Designing a helical minibinder against a CoA-binding protein

The site on this CoA-binding protein, from the Terrabacteria group, posed a problem of mixed chemistry. Small hydrophobic patches lay among acidic, basic and amide side chains, so a binder had to cover the greasy parts while finding partners for the polar groups it took out of water.

Target sequence: MLITQNDTALRNLLTSAHVIAVVGHSDRPYRTSYQIAAYLRRVGYKVYPVNPEISSVDGEICYPSLADVPEPIDIVNVFRRSEFLADVVEQAAKVKAKAVWAQLGVESKAAVTAAEVAHLPLIMDACIKVVHRNLIG

Starting binder, 88 residues: SVKELIEEAQRLMNEMRRIVRIMEQLGKKDPALVKELKKKFLRVRSIMIELQESGEESEELIQLQTDFFILQQEIKKNYLQDIDYFNQ

Predicted starting complex, target first:
């Protein structure tokens, strides 16, 4: 289920969430996924890096999949190319995440369909840091 | 440069606002103007992604990000959202 232009729904999601899984988290400090994850930790979220291509981020475990994250996930924050987003939505639904949040430049029609089938809230093409700063900060 | 990217994004966003005003005055969503609006939107988004990767936290960039967030919501709701998702 696609969420767009609903400040109340976005604010409620961001204030009620605690655990965020960052899919496509980089281990390099200059990459956007690393910097956004650092912001999320700074403002109080528990962040789990998820990336099958790396084993650790700053000495912490990086999980190979959403299924490997050791606690329930509120938001799946996605830094993957748009062509992978529908698969991430399906995996997020399998682990009963409360929402998927795809970053700026990440969007697909297939992901909208997957989210509708799974009854899973989906935000696309929006930077979670910018939205959080605008609505919460 | 970061400054040049910010200035290009600001100019493009002003052009996008002008296109919106033209369509509002016409009372219709002209296909050619919607196509131009989408083209400019995609360039601005590309610039915003690049600026995020720069790691800058200047007041000017923060304001640009806020302006784009607001403009993006309006444009997607009224001009691009329906086209992008209903033309699957």
């Amino acid at each position: 289920m696609l969420i767009t232009q609903n400040d109340t729904a976005l604010r409620n999601l961001l204030t009620s969430a605690h655990v965020i899984a960052v899919v496509g988290h980089s281990d390099r400090p200059y990459r956007t996924s690393y910097q956004i994850a650092a912001y999320l930790r700074r403002v109080g979220y528990k962040v789990y890096p998820v990336n099958p291509e790396i084993s650790s981020v700053d000495g912490e475990i990086c999980y190979p999949s959403l299924a490997d994250v050791p606690e329930p996930i509120d938001i799946v924050n996605v830094f993957r190319r748009s062509e992978f987003l529908a698969d991430v939505v399906e995996q997020a639904a399998k682990v009963k995440a409360k929402a998927v949040w795809a970053q700026l430049g990440v969007e697909s029609k297939a992901a909208v369909t997957a989210a509708e089938v799974a009854h899973l809230p989906l935000i696309m093409d929006a930077c979670i840091k910018v939205v959080h700063r605008n609505l919460i900060g | 440069s970061v400054k040049e990217l910010i200035e290009e994004a600001q100019r493009l966003m002003n052009e996008m606002r002008r296109i919106v005003r033209i369509m509002e005055q016409l009372g219709k969503k002209d296909p050619a103007l919607v196509k131009e609006l989408k083209k400019k939107f995609l360039r601005v988004r590309s610039i915003m992604i690049e600026l995020q990767e720069s790691g800058e936290e200047s007041e000017e960039l923060i304001q640009l990000q806020t302006d784009f967030f607001i403009l993006q919501q309006e444009i997607k709701k009224n001009y691009l959202q329906d086209i992008d998702y209903f033309n699957q």

The binder met the site mainly with its second and third helices, and a fourth lay at the edge. Nothing was measured in the laboratory: the structures were computed, and every outcome was judged from the predicted interface. Each trial was built on, and compared with, the best design so far, called the baseline.

1. E57D and Q81K changed two binder loop residues. Glu57 formed a salt bridge with the target's Lys129, while Gln81 had no lasting contact. The pair was predicted to lower affinity and was dropped. Asp57 kept the bridge and Lys81 stayed clear of the target. The backbone of binder Gln52 gained a hydrogen bond to target Thr32, but binder Arg45 came off target Leu104. The shorter acid may have pulled the binder out of position, though the replacements were not separated.

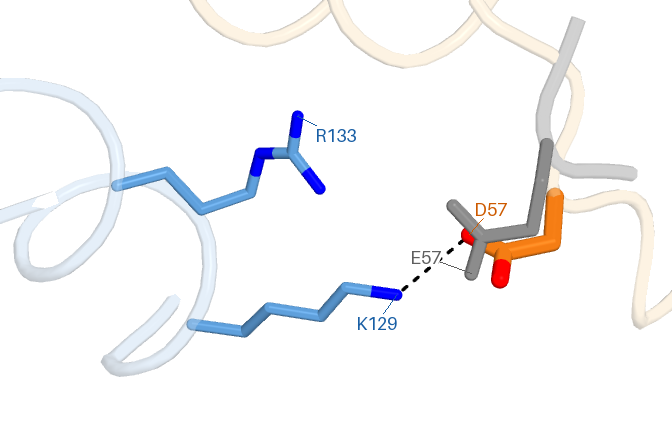
E57D near target Lys129 and Arg133, with the old side chain gray, the new one orange and target residues blue. Dashes in these pictures mark polar contacts in a single prediction; the text counts only contacts that most of the models share.

2. E53K reversed a charge on the second helix, where Glu53 only grazed target Tyr30 and Thr32. It yielded a binder predicted to grip far less firmly, and was set aside. The variant could not be placed reliably on the target. Such light contacts did not explain the loss, although repulsion from the basic side of the site was a possibility.

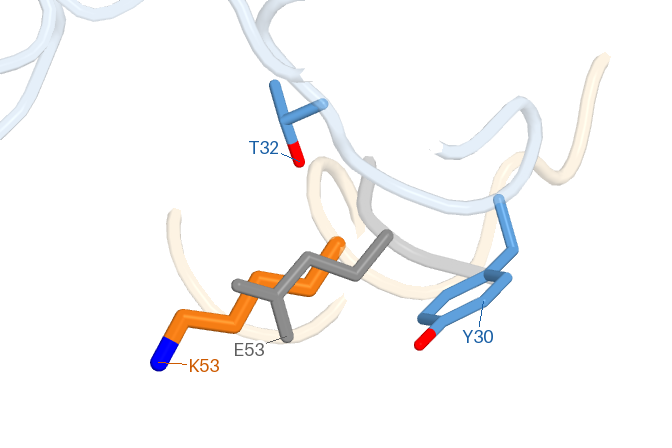
E53K with target Tyr30 and Thr32.

3. T66S removed a methyl group from the third helix, where Thr66 just brushed target Asn134. The variant was predicted to bind better and became the baseline. Ser66 hydrogen-bonded to Asn134, probably because its hydroxyl could turn more freely toward the amide. Elsewhere, binder Gln73 gained a hydrogen bond to the backbone of target Thr4, and binder Lys77 eased away from target Gln5.

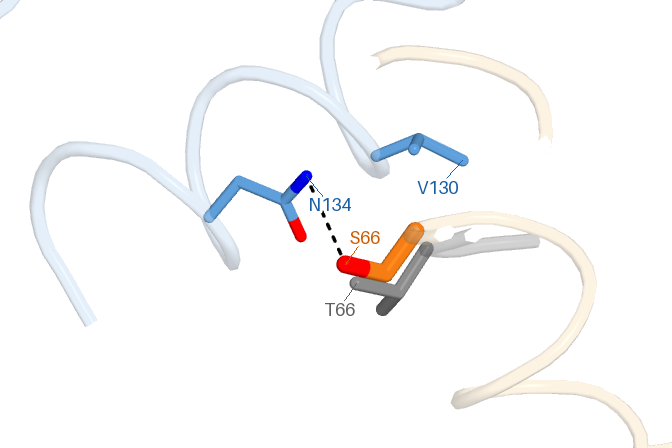
T66S with target Val130 and Asn134.

4. Q65N shortened a third-helix side chain that lay against target Val130 and hydrogen-bonded to Arg133. Relative to the baseline, it made the predicted interaction much weaker, and Gln65 stayed. No dependable binding arrangement emerged. Asparagine offers the same amide on a stalk one methylene shorter, so it probably could not both cover the valine and reach the arginine.

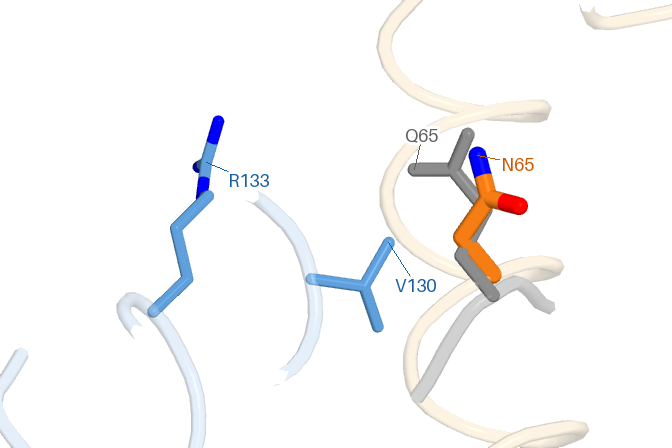
Q65N with target Val130 and Arg133.

5. E57L and F86V came together. Glu57 paired with target Lys129, and Phe86, on the fourth helix, rested on target Lys109. In the model, they severely impaired recognition of the target, and neither was kept. The complex had no trustworthy structure. Leucine cannot form a salt bridge, which offered a likely cause, but valine is a poor helix former and could have contributed.

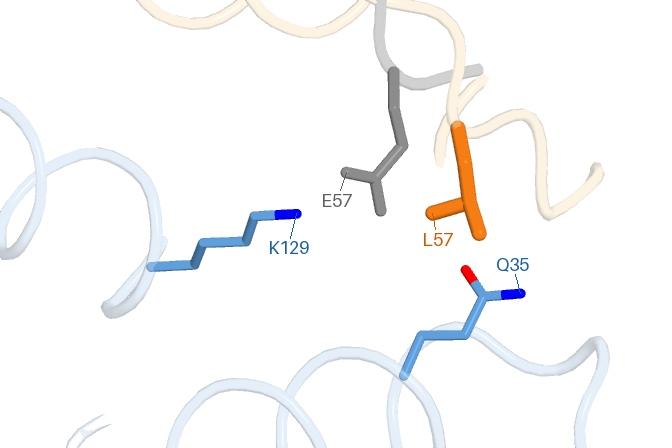
E57L with target Gln35 and Lys129.

6. Y85N removed an aromatic ring from the fourth helix, where Tyr85 now leaned on target Glu107. Affinity was expected to stay about level, so the baseline stood. Asn85 made no persistent contact, while binder Ile83 picked up target Met124. The neighbor may have compensated, or the ring may have contributed little.

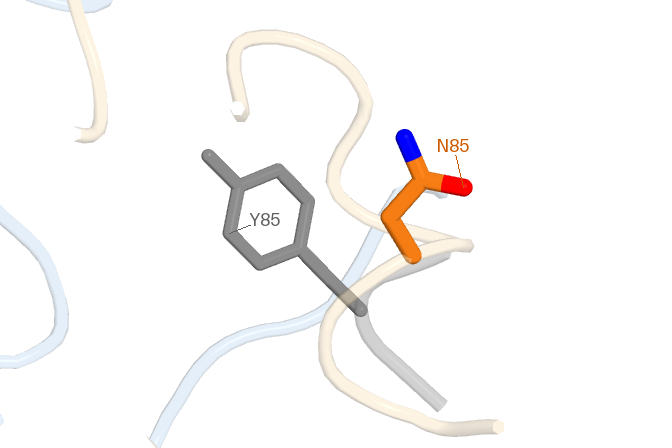
Y85N, with the old binder laid onto the new pose and no target residue close enough to draw.

7. F86L put a smaller hydrophobic side chain in place of the ring resting on target Lys109. This gave a binder predicted to hold the target more firmly, and it joined T66S in the baseline. Leu86 only skimmed target Glu107, and binder Gln73 lost its bond to the Thr4 backbone. These contacts did not account for the gain; perhaps leucine let the short helix settle more comfortably.

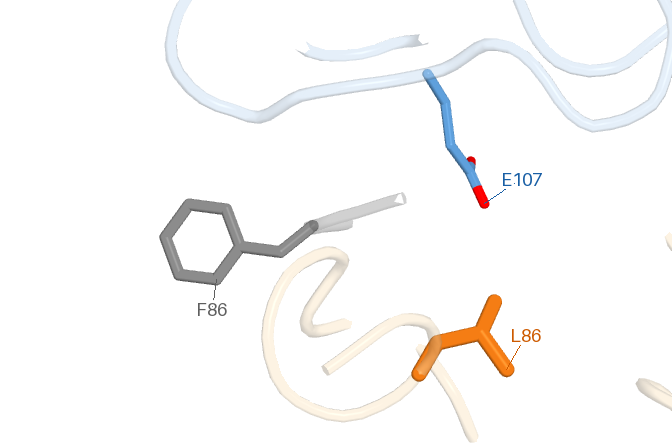
F86L with target Glu107, the old binder laid onto the new pose.

8. I83P and D84E altered neighbors in the fourth helix. Ile83 sat against target Glu107 and Ser108, and Asp84 formed a salt bridge with target Lys109. The variant was predicted to bind worse and was discarded. Neither new residue held a contact, and binder Asn87 stopped packing on Glu107. Along the third helix, Phe69 gained target Asn134, and Gln73 traded its bond to target Gln5 for one to Thr4. Proline may have distorted the short helix, but the longer acid could also have been responsible.

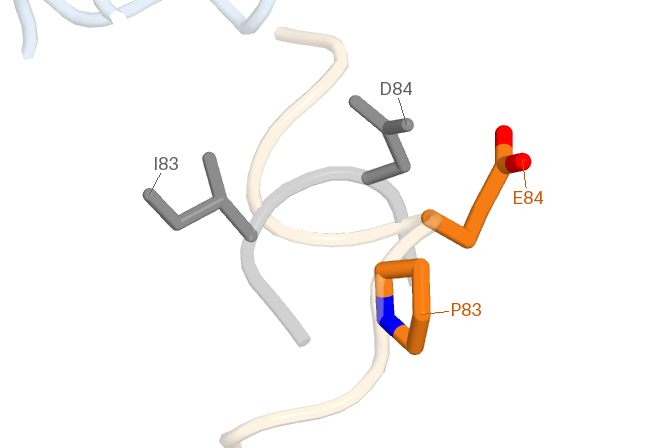
I83P and D84E, with the old binder laid onto the new pose and no target residue close enough to draw.

9. Q65H and K77R were both on the third helix. Gln65 engaged target Val130 and Arg133, whereas Lys77 hardly reached target Gln5. Together they made the modelled interaction much weaker and were rejected. His65 still covered Val130 but had no hydrogen bond to Arg133, Arg77 remained marginal, and binder Gln52 left target Cys127. Given the asparagine result, losing glutamine's reach to Arg133 seemed the likelier cause, though this trial did not isolate it.

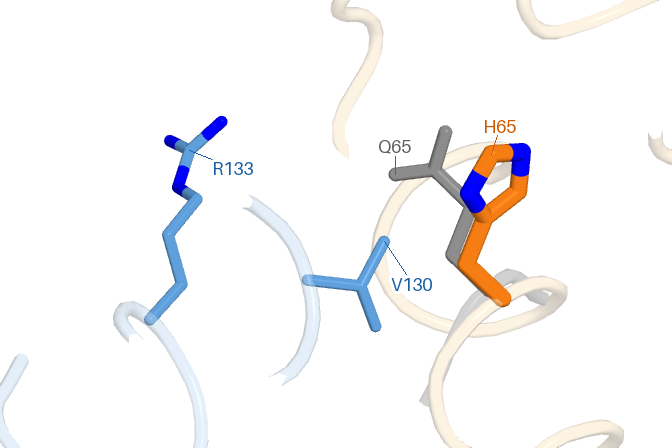
Q65H with target Val130 and Arg133.

10. I70K and Q73V also lay on the third helix. Ile70 had no regular partner on the target; Gln73 packed on target Gln5 and made a backbone hydrogen bond with it. The model indicated improved recognition, and both entered the baseline. Val73 kept the packing without the bond, Lys70 made no contact, and binder Lys77 returned to Gln5. Binder Gln72 lost its hydrogen bond to the side chain of target Asp125. A compact valine may have fitted better, or lysine may have suited an exposed position better than isoleucine; the credit could not be divided.

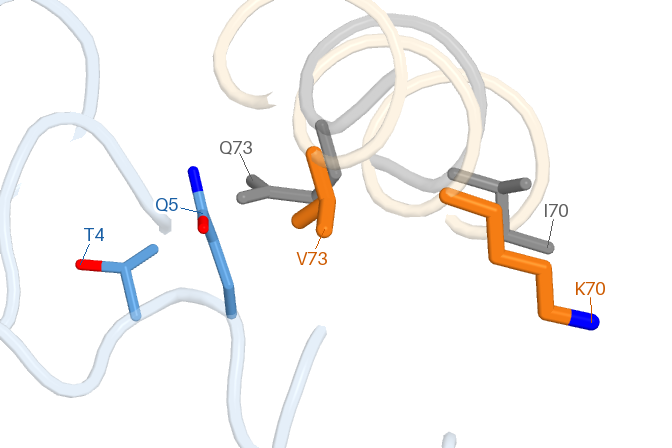
Q73V and I70K, with target Thr4 and Gln5.

11. E57Y put an aromatic residue in place of the loop acid paired with target Lys129. Predicted affinity fell sharply, and Glu57 was retained. The binder adopted a different pose, in which Tyr57 made backbone hydrogen bonds with target Tyr30 and Thr32, packed on Thr32 and Gln35, and hydrogen-bonded to Lys129. These new contacts apparently could not make up for the lost charge pair and the shifted binder.

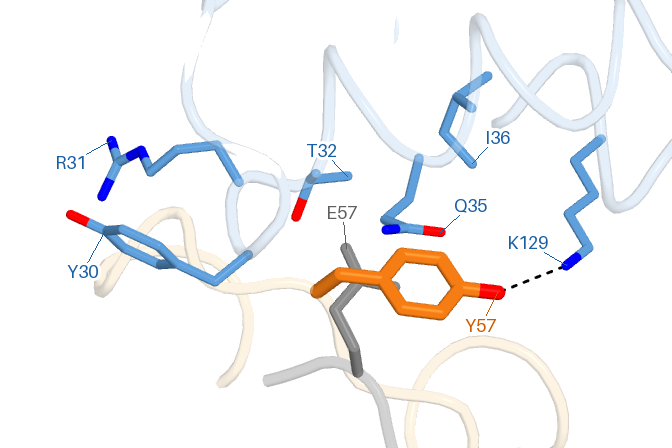
E57Y with target Tyr30, Arg31, Thr32, Gln35, Ile36 and Lys129, the old binder laid onto the new pose.

12. L5M and V20I were conservative replacements in the first helix, where neither original residue had a stable contact with the target. The resulting binder was predicted to grip less firmly and was not kept. The new residues also stayed off the target, yet binder Asn87 lost its hydrogen bond to target Glu107. Altered packing within the binder might have been responsible, but the contacts gave no direct explanation.

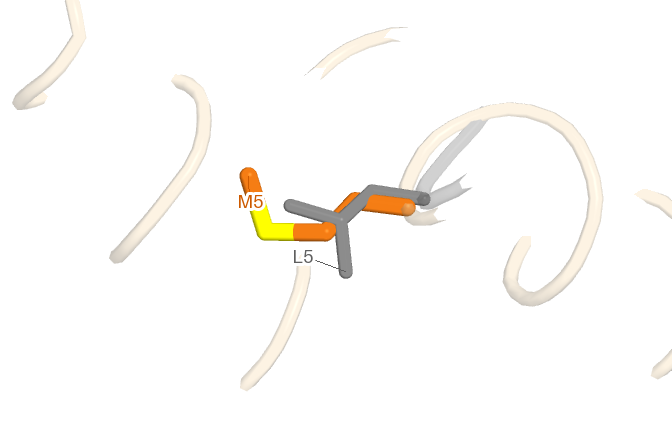
L5M, with no target residue close enough to draw.

13. I83L moved the branch point of the side chain lying against target Glu107 and Ser108. The variant bound worse in the prediction, so Ile83 stayed. Leu83 packed on target Lys109 and Met124 instead. Binder Tyr85 and Leu86 took Asn87's place at Glu107, and binder Lys77 lost target Gln5. Isoleucine's shape seemed to hold the fourth helix in a more favorable register, consistent with the proline trial.

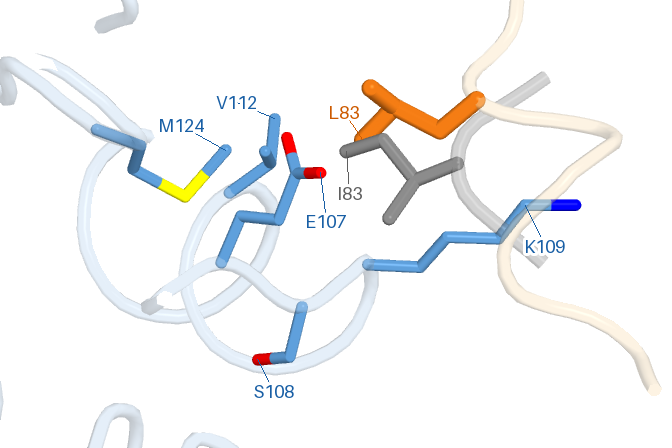
I83L with target Glu107, Ser108, Lys109, Val112 and Met124.

14. N87D turned an amide into an acid on the fourth helix, where Asn87 packed against target Glu107 and hydrogen-bonded to it. The computed interaction became weaker, and the replacement was dropped. Asp87 lost contact, and the salt bridge from binder Asp84 to target Lys109 went too. Exchanging a hydrogen-bond donor for a negative charge beside a glutamate probably pushed this end away.

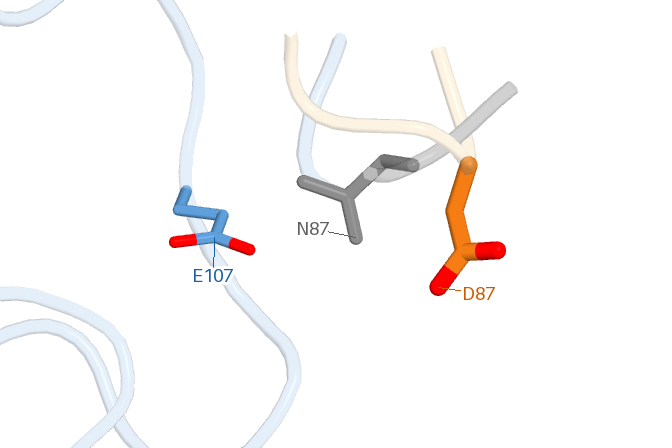
N87D with target Glu107.

15. F41H and F69W exchanged two rings. Phe41, on the second helix, lightly touched target Asp125, while Phe69, on the third, covered target Ala126 and Val131. The model suggested impaired recognition, and the baseline stood. His41 remained marginal; Trp69 kept Val131 but left Ala126 for Asn134 and Leu135. Binder Leu86 gained target Glu107, while Ile83 and Asp84 lost their partners. The larger indole may have displaced the binder, though histidine could equally have disturbed it.

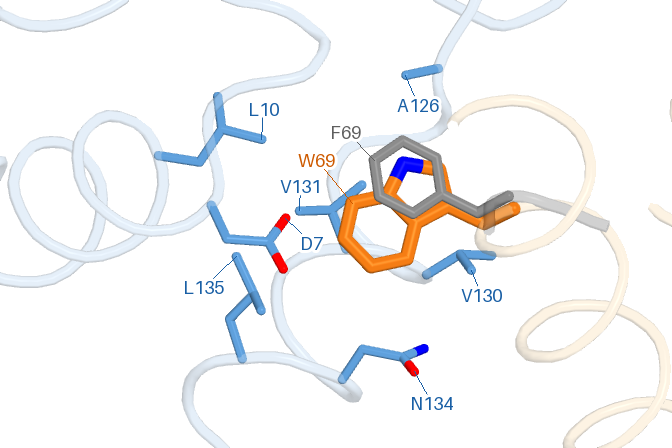
F69W with target Asp7, Leu10, Ala126, Val130, Val131, Asn134 and Leu135.

16. K76E reversed the charge of a third-helix lysine that bridged target Glu107 and Asp125. Affinity was predicted to drop steeply, and Lys76 was retained. Glu76 sat close to the like charge of Asp125, and binder Arg45, Lys77 and Ile83 lost their packing on target Leu104, Gln5 and Glu107, respectively. Turning attraction into repulsion at this acidic patch most likely loosened the surrounding interface.

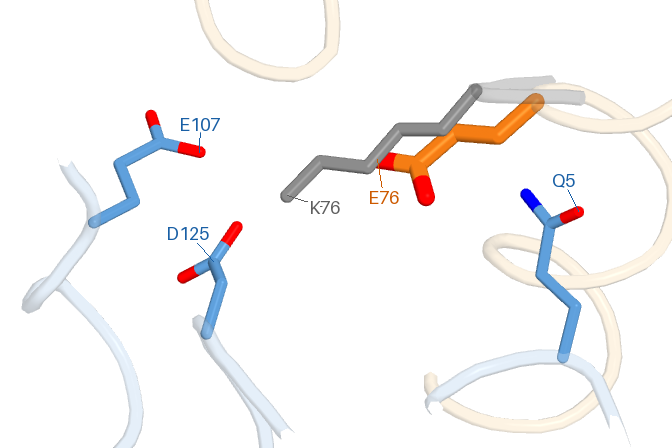
K76E with target Gln5, Glu107 and Asp125.

17. F41L removed the second-helix ring that only grazed target Asp125. It produced a binder expected to grip far less firmly, and was discarded. Leu41 had no lasting contact, binder Gln72 switched from the backbone of Asp125 to its side chain, and binder Ile83 left target Glu107 and Ser108. The ring may have braced the interface from within the binder, a role histidine might have partly filled in the milder loss of trial 15.

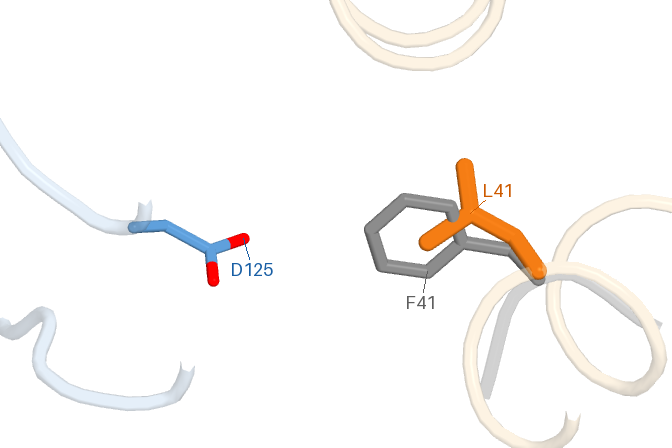
F41L with target Asp125.

18. F68W enlarged a third-helix ring that just reached target Leu104. The variant was predicted to bind much worse and was rejected. Trp68 made no consistent contact, and binder Arg45 lost its packing against target Leu104, Gly105 and Asp125. The indole probably crowded the space between the helices and dislodged the arginine.

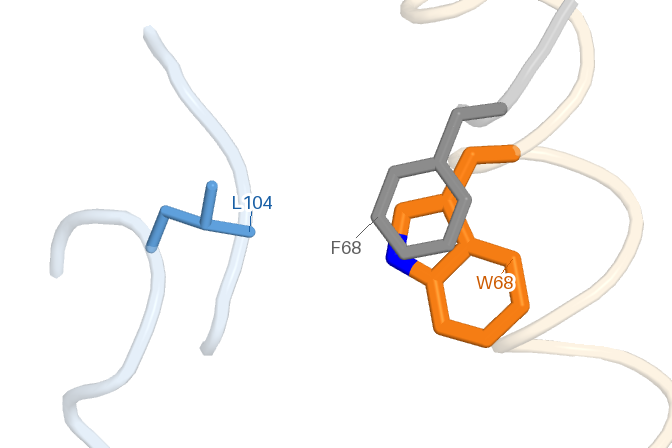
F68W with target Leu104.

The best design was the baseline from trial 10, carrying T66S, I70K, Q73V and F86L. Its predicted interface was confident and far better than that of the starting binder.

Final sequence: SVKELIEEAQRLMNEMRRIVRIMEQLGKKDPALVKELKKKFLRVRSIMIELQESGEESEELIQLQSDFFKLQVEIKKNYLQDIDYLNQ

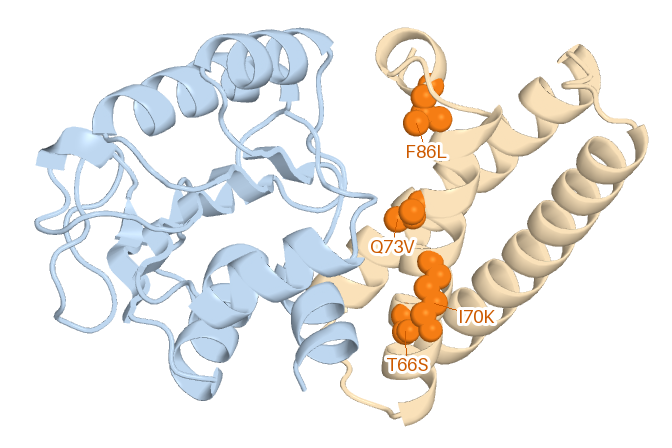
The whole final complex, with the target pale blue, the binder pale orange and side chains that differ from the start as orange spheres.

The predictions favored a binder that answered the target's charges at the right distance. Target Glu107 and Asp125 called for positive side chains, supplied by Lys76 and Arg45, and target Lys129 for a full-length glutamate at binder position 57. Along the adjoining target helix, the preferred partners were glutamine at 65, spanning Val130 and Arg133, and serine at 66 for Asn134. Binder Ile49 on Leu104 and Phe69 on Ala126 and Val131 provided hydrophobic cover, although Ile49, like Arg45, was never varied.

At the edge, the models favored binder Ile83 against target Glu107 and Ser108, Asp84 toward Lys109, a neutral amide at 87, and leucine over phenylalanine at 86. Val73 on target Gln5 was supported only together with Lys70, and Tyr85 appeared dispensable. The predictions argued against placing acids at binder positions 76 or 87, putting lysine at 53, shortening Gln65, or changing the ring size of Phe41 or Phe68. Light contact with the target did not make a residue safe to replace, and additional contacts did not guarantee stronger predicted binding.